# Designing a minibinder against a DUF2507 domain-containing protein

The target is a DUF2507 domain-containing protein from Bacillaceae; the sequence used here may be one domain of it. The binder is a minibinder of 88 residues. All structures and outcomes described here are computed, not measured, so whether any of these designs really binds is unknown.

Target sequence: MSDLTSLEEKTQVESDPLTVPAYGYELIREILIPELLGRDTPDLLYWAGKRIARLFPLNAVEEAYAFFQKVGWGNLEVVKQTKNEIIYQLSSELIEKRLKEKGKCTFQLEAGYLAQQYEQTKKVIAEAFEDPKRKEKKVTITVRWDSKDPIEE

Starting binder sequence: DDRYERFFFEFDREDGGDEPVAVVVRRIRPDDEDDTDGVEFDPDYLPYRAVYFDRRGRIRARHIRVPKRELRSLRRELRRQARELVRQ

Predicted starting complex, target first:
Amino acid sequence: MSDLTSLEEKTQVESDPLTVPAYGYELIREILIPELLGRDTPDLLYWAGKRIARLFPLNAVEEAYAFFQKVGWGNLEVVKQTKNEIIYQLSSELIEKRLKEKGKCTFQLEAGYLAQQYEQTKKVIAEAFEDPKRKEKKVTITVRWDSKDPIEE
Amino acid sequence: DDRYERFFFEFDREDGGDEPVAVVVRRIRPDDEDDTDGVEFDPDYLPYRAVYFDRRGRIRARHIRVPKRELRSLRRELRRQARELVRQ
């Protein structure tokens, strides 16, 4: 019984995922959403990222790598970690293309998601900050928290 | 100095609804191009922009400020002002 369950899970992992054209994905993410939300799009996406994290809570922050792949947000790697801070590097072909183009793009959605996952797994107040590195065609996302700053409400 | 850059607050709805009202509060800097319209930069204050959805689901944005003398209570003061915004 348990062996059959493991084989079925392995087989489903190897099946082809449902996909859509990258252009359609980018049309929604980089054109439609900013058109609907206006100049406050980055702040609203930060809020939306926190909402997504609450809808799909992780058991450990390391599970974020798989989630980023699943939703097409890119490859997330740890660059540095200290007691109250972690620095990620985020990259993908889509991110590289966005950073090559003249104009505005934001990664506050990903930042808000990571901040909320740290907040709910560590029971602290956490915030995250994105810093696009156009020469490297990657994004740095820093998550910071303070264990002495409890959530009051 | 990212400690003062952004805050996220949530408040219970007064009508007992299931979804809390969330407010994103972000520091305004003089070199920000899109969010400085109508903001007076006073050296004694830190200006912020608060963004939230009102009861009808519309996006609202308001400028608020905190005296620099109150930096030790900055989060508490911003939370108090954000709560007042959502109650209006």

The target site combines helices, strands and loops. Its helical part carries acidic residues (Asp40, Asp43), basic residues (Lys50, Arg51, Arg54) and a greasy patch (Leu44, Tyr46, Trp47). Beside it lie strand residues such as Phe129 and Arg144, and loop residues such as Arg39 and Lys104.

In the starting model, binder strand residues Phe8, Val24, Val51 and Phe53 cover the greasy patch. Binder Glu10 and Glu19 form salt bridges with target Arg54 and Arg51, while binder Arg26 and Arg49 pair with target Asp43 and Asp40. This design is the first reference.

## Glu5→Met/Glu19→Gln

These two loop mutations are predicted to be very harmful together, and the reference stays as it is. In the reference, Glu5 only grazes target Phe129, while Glu19 forms a salt bridge with target Arg51. The variant has no reliably modelled interface, so its new contacts cannot be read. Gln19 is neutral and cannot replace that salt bridge, which may contribute to the loss, but the pair does not show which mutation matters more.

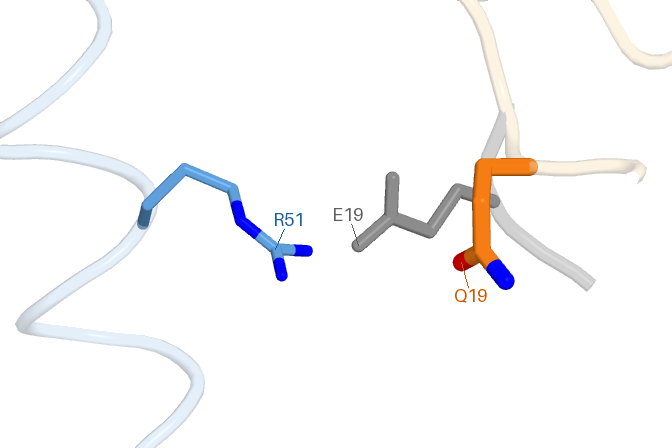
Glu19→Gln near target Arg51, with the variant laid onto the earlier design's pose; the old side chain is gray, the new one orange and the target's residues blue. These views use one predicted model apiece and draw its polar contacts as dashes; a bond that most other predictions lack is treated as absent in the text.

## Arg6→Gln/Glu33→Val

Predicted binding is improved, and both mutations are carried forward. Position 6 is on the first strand, where Arg6 lies against target Tyr46 and its side chain hydrogen-bonds to Gln108 and to the backbone of Ala128. Gln6 keeps all of these contacts. Position 33, in a loop, has no steady target contact before or after. Elsewhere, Ile59 gains contact with target Asp40 and Arg26 loses its packing against Asp43. These small shifts do not clearly explain the gain.

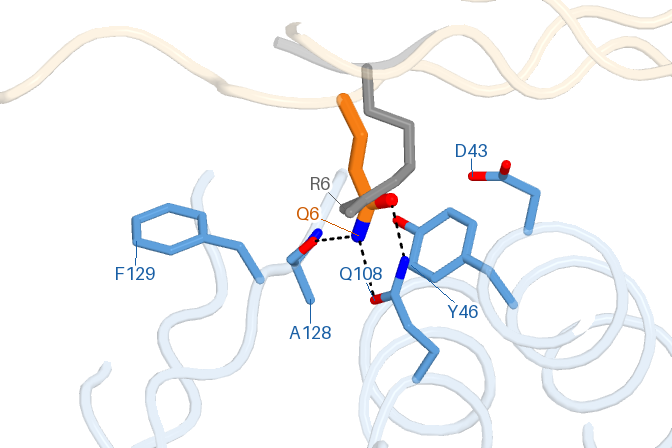
Arg6→Gln beside target Asp43, Tyr46, Gln108, Ala128 and Phe129.

## Arg3→Leu/Arg79→Lys

The predicted effect is negative, so neither mutation is kept. Loop residue Arg3 has only slight contact with target Arg144, and Leu3 rests more fully against it. On the helix, Arg79 brushes target Glu152, whereas Lys79 brushes Glu153. Ile59 also loses its contact with target Asp40. That loss may play a part, but the contacts at the mutated positions do not account for the result.

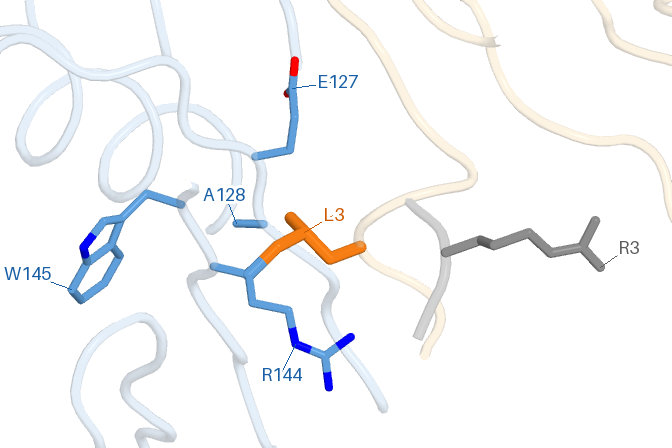
Arg3→Leu near target Glu127, Ala128, Arg144 and Trp145, with the old binder laid onto the new pose.

## Gln6→Arg/Glu19→Pro

The modelled interface deteriorates, and the reference is retained. Arg6, the starting residue, makes the same contacts with target Tyr46, Gln108 and Ala128 as Gln6 does. At position 19, the salt bridge with target Arg51 disappears, leaving Pro19 with only a slight touch. An uncharged proline cannot pair with arginine, a plausible reason for the decline, though the return of Arg6 may also contribute.

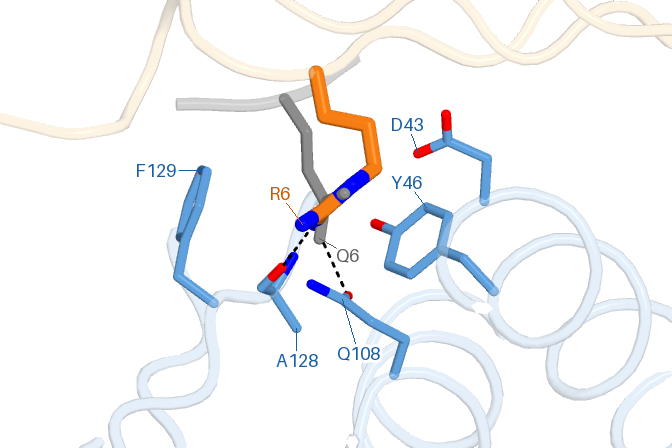
Gln6→Arg beside target Asp43, Tyr46, Gln108, Ala128 and Phe129.

## Glu19→Ala/Ile59→Ser

Predicted binding is reduced, and the reference does not change. Ala19 has no steady contact in place of the salt bridge from Glu19 to target Arg51. On the fourth strand, Ile59 lies against target Asp40 and Leu44; Ser59 keeps only Leu44. The variant thus loses a charge pair and some nonpolar bulk, either of which could explain the decline.

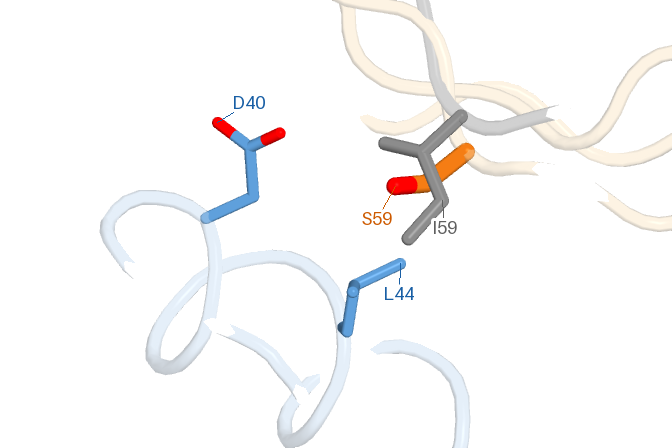
Ile59→Ser facing target Asp40 and Leu44.

## Arg49→His/Ala61→Lys

This pair is predicted to be harmful and is not adopted. On the third strand, Arg49 forms a salt bridge with target Asp40, despite lying close to the like-charged Arg39. His49 makes no steady contact. On the fourth strand, Ala61 hardly meets Asp40, but Lys61 forms a salt bridge with it. The charge pair is therefore moved rather than removed, and the new arrangement seems not to compensate for losing Arg49.

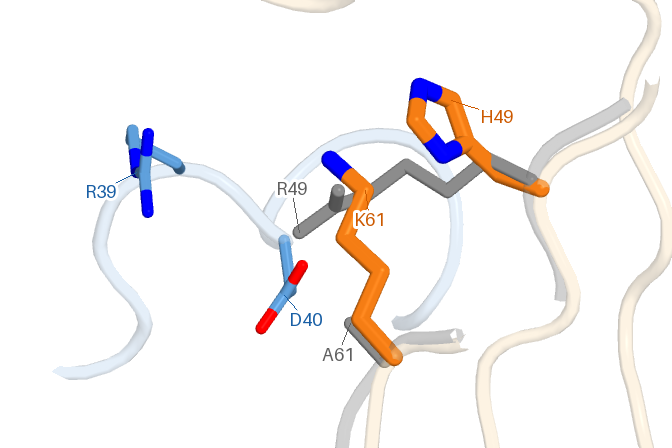
Arg49→His/Ala61→Lys around target Arg39 and Asp40.

## Glu19→Ala/Arg79→Asn

Again the predicted effect is negative, and the reference remains in place. Ala19 gives up the salt bridge with target Arg51. On the helix, Arg79 has a slight contact with target Glu152, which Asn79 does not keep. Both replacements remove a charge that suits the neighboring target residue, a likely but undivided cause.

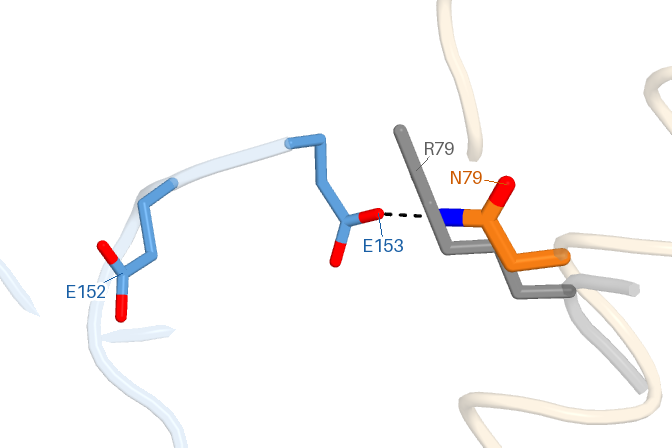
Arg79→Asn near target Glu152 and Glu153.

## Phe8→Thr/Val51→Ala

Predicted binding is strongly reduced, and both mutations are dropped. On the first strand, the Phe8 side chain lies against target Trp47 and Lys50, while its backbone hydrogen-bonds to Glu127. On the third strand, Val51 covers target Asp40, Asp43 and Leu44. No dependable interface is modelled for the variant. Both new side chains are smaller, and Thr8 lacks an aromatic ring, so lost packing is a reasonable inference.

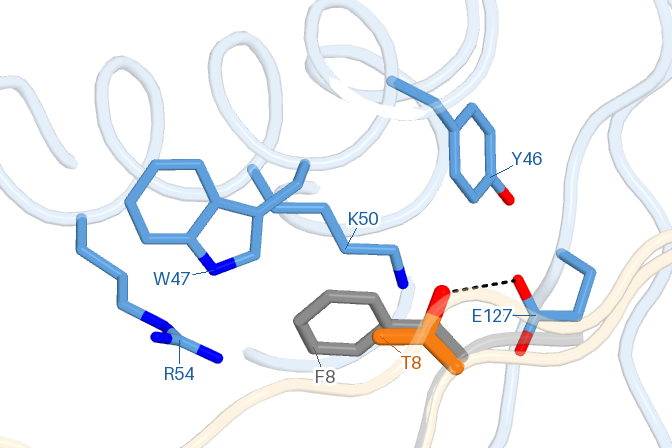
Phe8→Thr among target Tyr46, Trp47, Lys50, Arg54 and Glu127.

## Phe8→Tyr/Val51→Thr

The modelled interface improves, and this variant becomes the reference. Tyr8 preserves the aromatic packing on target Trp47 and Lys50, as well as the backbone hydrogen bond to Glu127. Thr51 loses contact with target Leu44 but still lies against Asp40 and Asp43, and it adds a hydrogen bond to Asp43. Arg49 also gains a salt bridge with Asp43. The added polar contacts at Asp43 may help, although the two mutations are not separated.

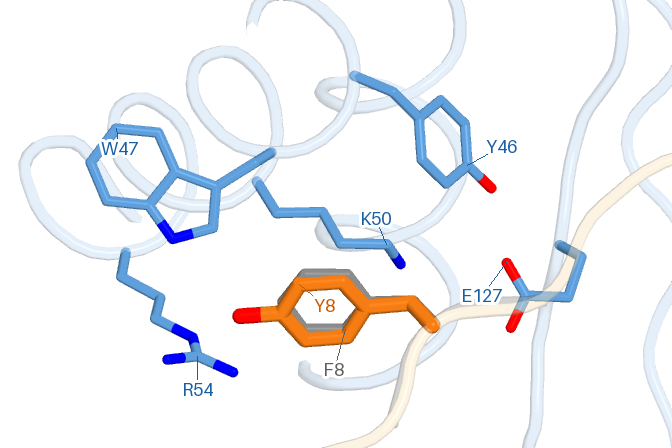
Phe8→Tyr among target Tyr46, Trp47, Lys50, Arg54 and Glu127.

## Phe7→Pro/Glu10→Arg

The pair is predicted to be severely harmful, and the reference is kept. Both positions are on the first strand. Phe7 only skims target Glu127, while Glu10 forms a salt bridge with target Arg54. The binder can no longer be placed reliably. Arg10 would bring positive charge toward Arg54, and proline fits poorly within a strand; either could be responsible.

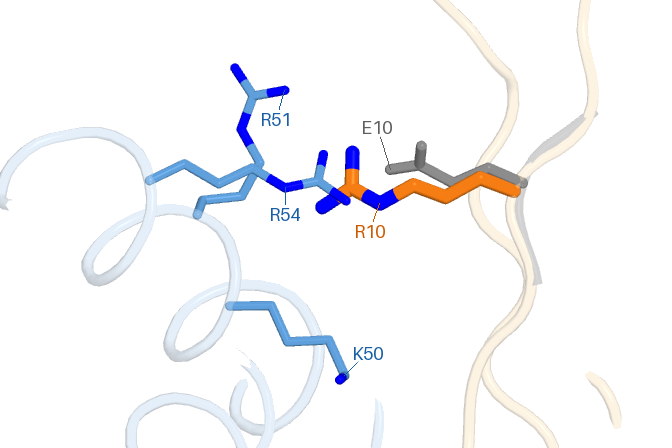
Glu10→Arg near target Lys50, Arg51 and Arg54, with the variant laid onto the earlier design's pose.

## Tyr8→Ile/Glu19→Lys

A large drop in predicted binding follows, and neither mutation is carried forward. The reference has Tyr8 against target Trp47 and Lys50, and Glu19 paired with target Arg51. The variant yields no trustworthy interface. Ile8 is greasy but not aromatic, and Lys19 has the same charge as Arg51, so both changes are plausible contributors.

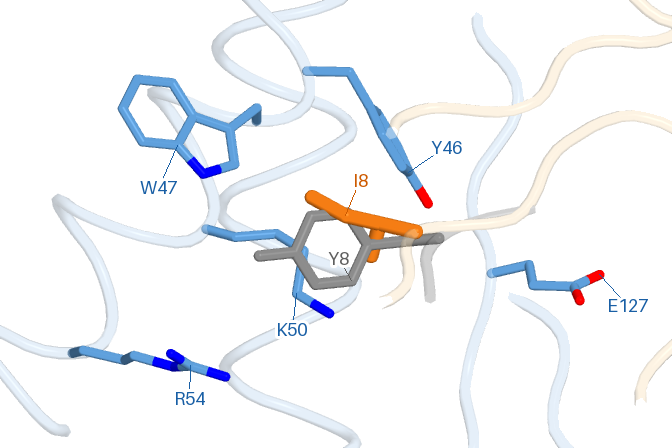
Tyr8→Ile among target Tyr46, Trp47, Lys50, Arg54 and Glu127.

## Tyr8→Leu/Arg26→Lys

The modelled interface deteriorates badly, leaving the reference unchanged. Besides the Tyr8 contacts, the reference has a salt bridge from second-strand Arg26 to target Asp43. The variant's pose is too uncertain to show what replaces them. Lys26 keeps the positive charge, whereas Leu8 loses the aromatic ring, which makes position 8 the likelier source of trouble, though this is not proven.

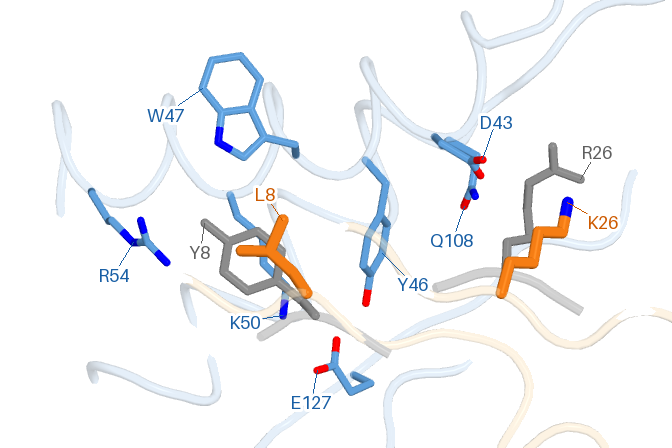
Tyr8→Leu/Arg26→Lys near target Asp43, Tyr46, Trp47, Lys50, Arg54, Gln108 and Glu127.

## Asp2→Leu/Asp34→Tyr

These loop mutations are predicted to be helpful together, and both enter the reference. Asp2 has no steady contact, whereas Leu2 rests against target Phe129 and Thr142. Asp34 has a salt bridge with target Lys104 and a backbone hydrogen bond to Arg39. Tyr34 exchanges these for broad packing on Thr41, Pro42, Lys104 and Thr106. Nearby, Arg26, Val33 and Asp35 gain packing on target Pro42, Lys104 and Arg39, respectively. Larger nonpolar surfaces probably favor the variant.

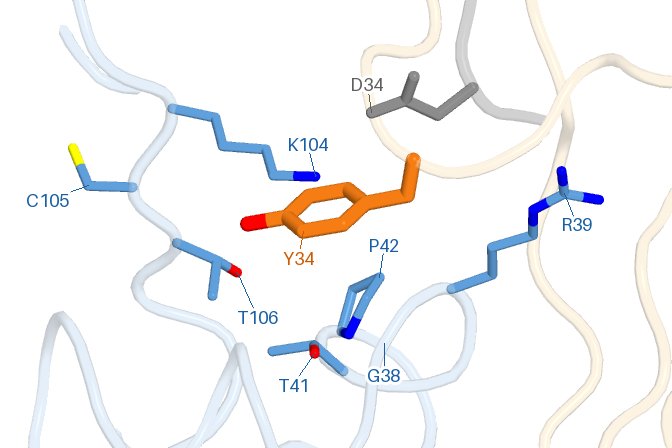
Asp34→Tyr amid target Gly38, Arg39, Thr41, Pro42, Lys104, Cys105 and Thr106.

## Tyr8→Phe/Val24→Ile

Predicted binding is reduced, so the reference holds. Phe8 retains the Tyr8 contacts with target Trp47, Lys50 and Glu127. On the second strand, Val24 touches target Asp43, Tyr46 and Trp47, but Ile24 loses Tyr46. Tyr34 also loses contact with target Thr106. The bulkier Ile24 may fit less well, but Phe8 could contribute too.

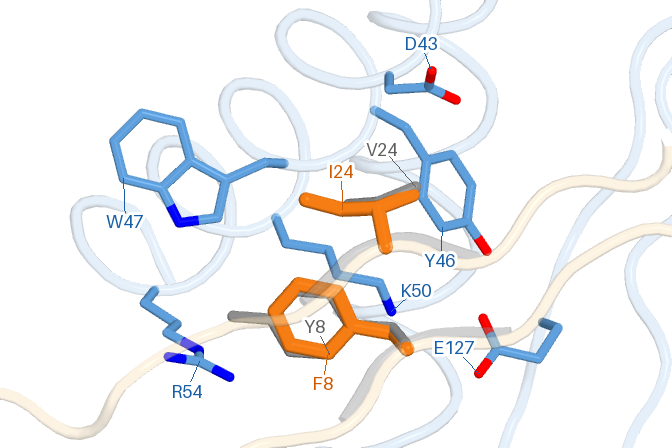
Tyr8→Phe/Val24→Ile near target Asp43, Tyr46, Trp47, Lys50, Arg54 and Glu127.

## Glu5→Asp/Val24→Ile

The predicted effect is negative, and neither mutation is retained. Asp5 still lies against target Phe129, as Glu5 does, and Gln6 newly reaches that residue. Ile24 loses target Tyr46, and Tyr34 loses Thr106. The poorer fit of Ile24 is a reasonable suspect, but the shorter Asp5 is not excluded.

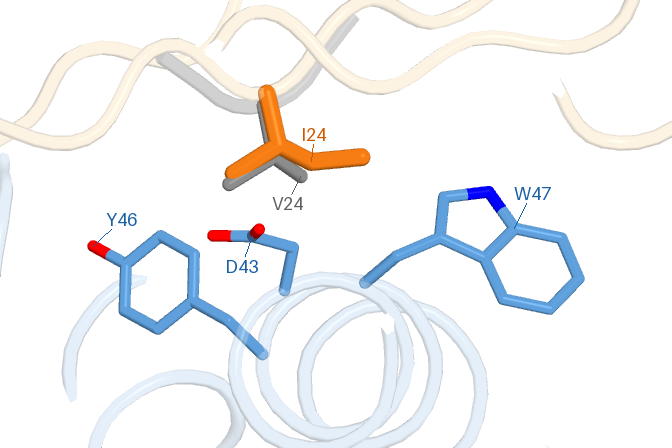
Val24→Ile facing target Asp43, Tyr46 and Trp47.

## The final design

The best design overall is the reference that includes Asp2→Leu, Arg6→Gln, Phe8→Tyr, Glu33→Val, Asp34→Tyr and Val51→Thr. Its predicted binding is much better than that of the starting design, and its interface is modelled with confidence.

Final binder sequence: DLRYEQFYFEFDREDGGDEPVAVVVRRIRPDDVYDTDGVEFDPDYLPYRATYFDRRGRIRARHIRVPKRELRSLRRELRRQARELVRQ

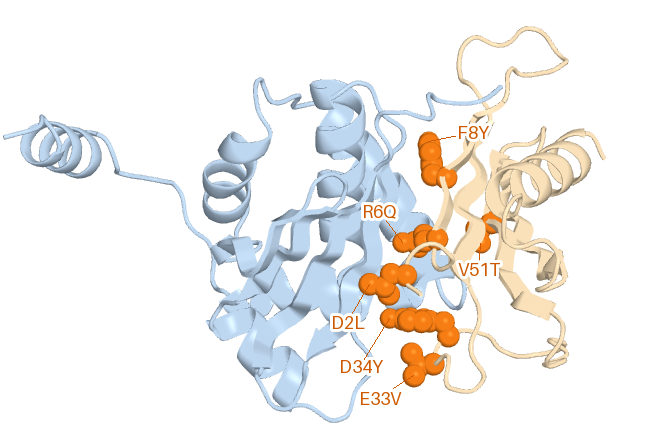
The whole final complex, with the target pale blue, the binder pale orange and the side chains that differ from the start shown as orange spheres.

## What this target wants from a binder

The predictions favor an aromatic side chain at position 8, against target Trp47 and Lys50. Thr, Ile and Leu all appear in variants that fare far worse, while Phe and Tyr keep the same contacts. Whether Tyr is better than Phe is not settled, because each exchange came with another mutation. Val24 is preferred over Ile beside this patch, with the same reservation.

Charge should complement the target. Acidic side chains at positions 10 and 19 suit target Arg54 and Arg51. Every variant that replaces Glu19 does worse, though always alongside a second mutation. Arg26 and Arg49 suit the acidic pair Asp40 and Asp43, where Thr51 can add a hydrogen bond.

At the edges, Leu2 and Tyr34 offer nonpolar and aromatic packing near target Phe129 and Pro42. Gln6 keeps the polar contacts of Arg6. The choices to avoid are non-aromatic residues at position 8, positive charge facing Arg51 or Arg54, and loss of Arg49. Since the mutations were tested in pairs, these are preferences suggested by the predictions, not separately proven rules.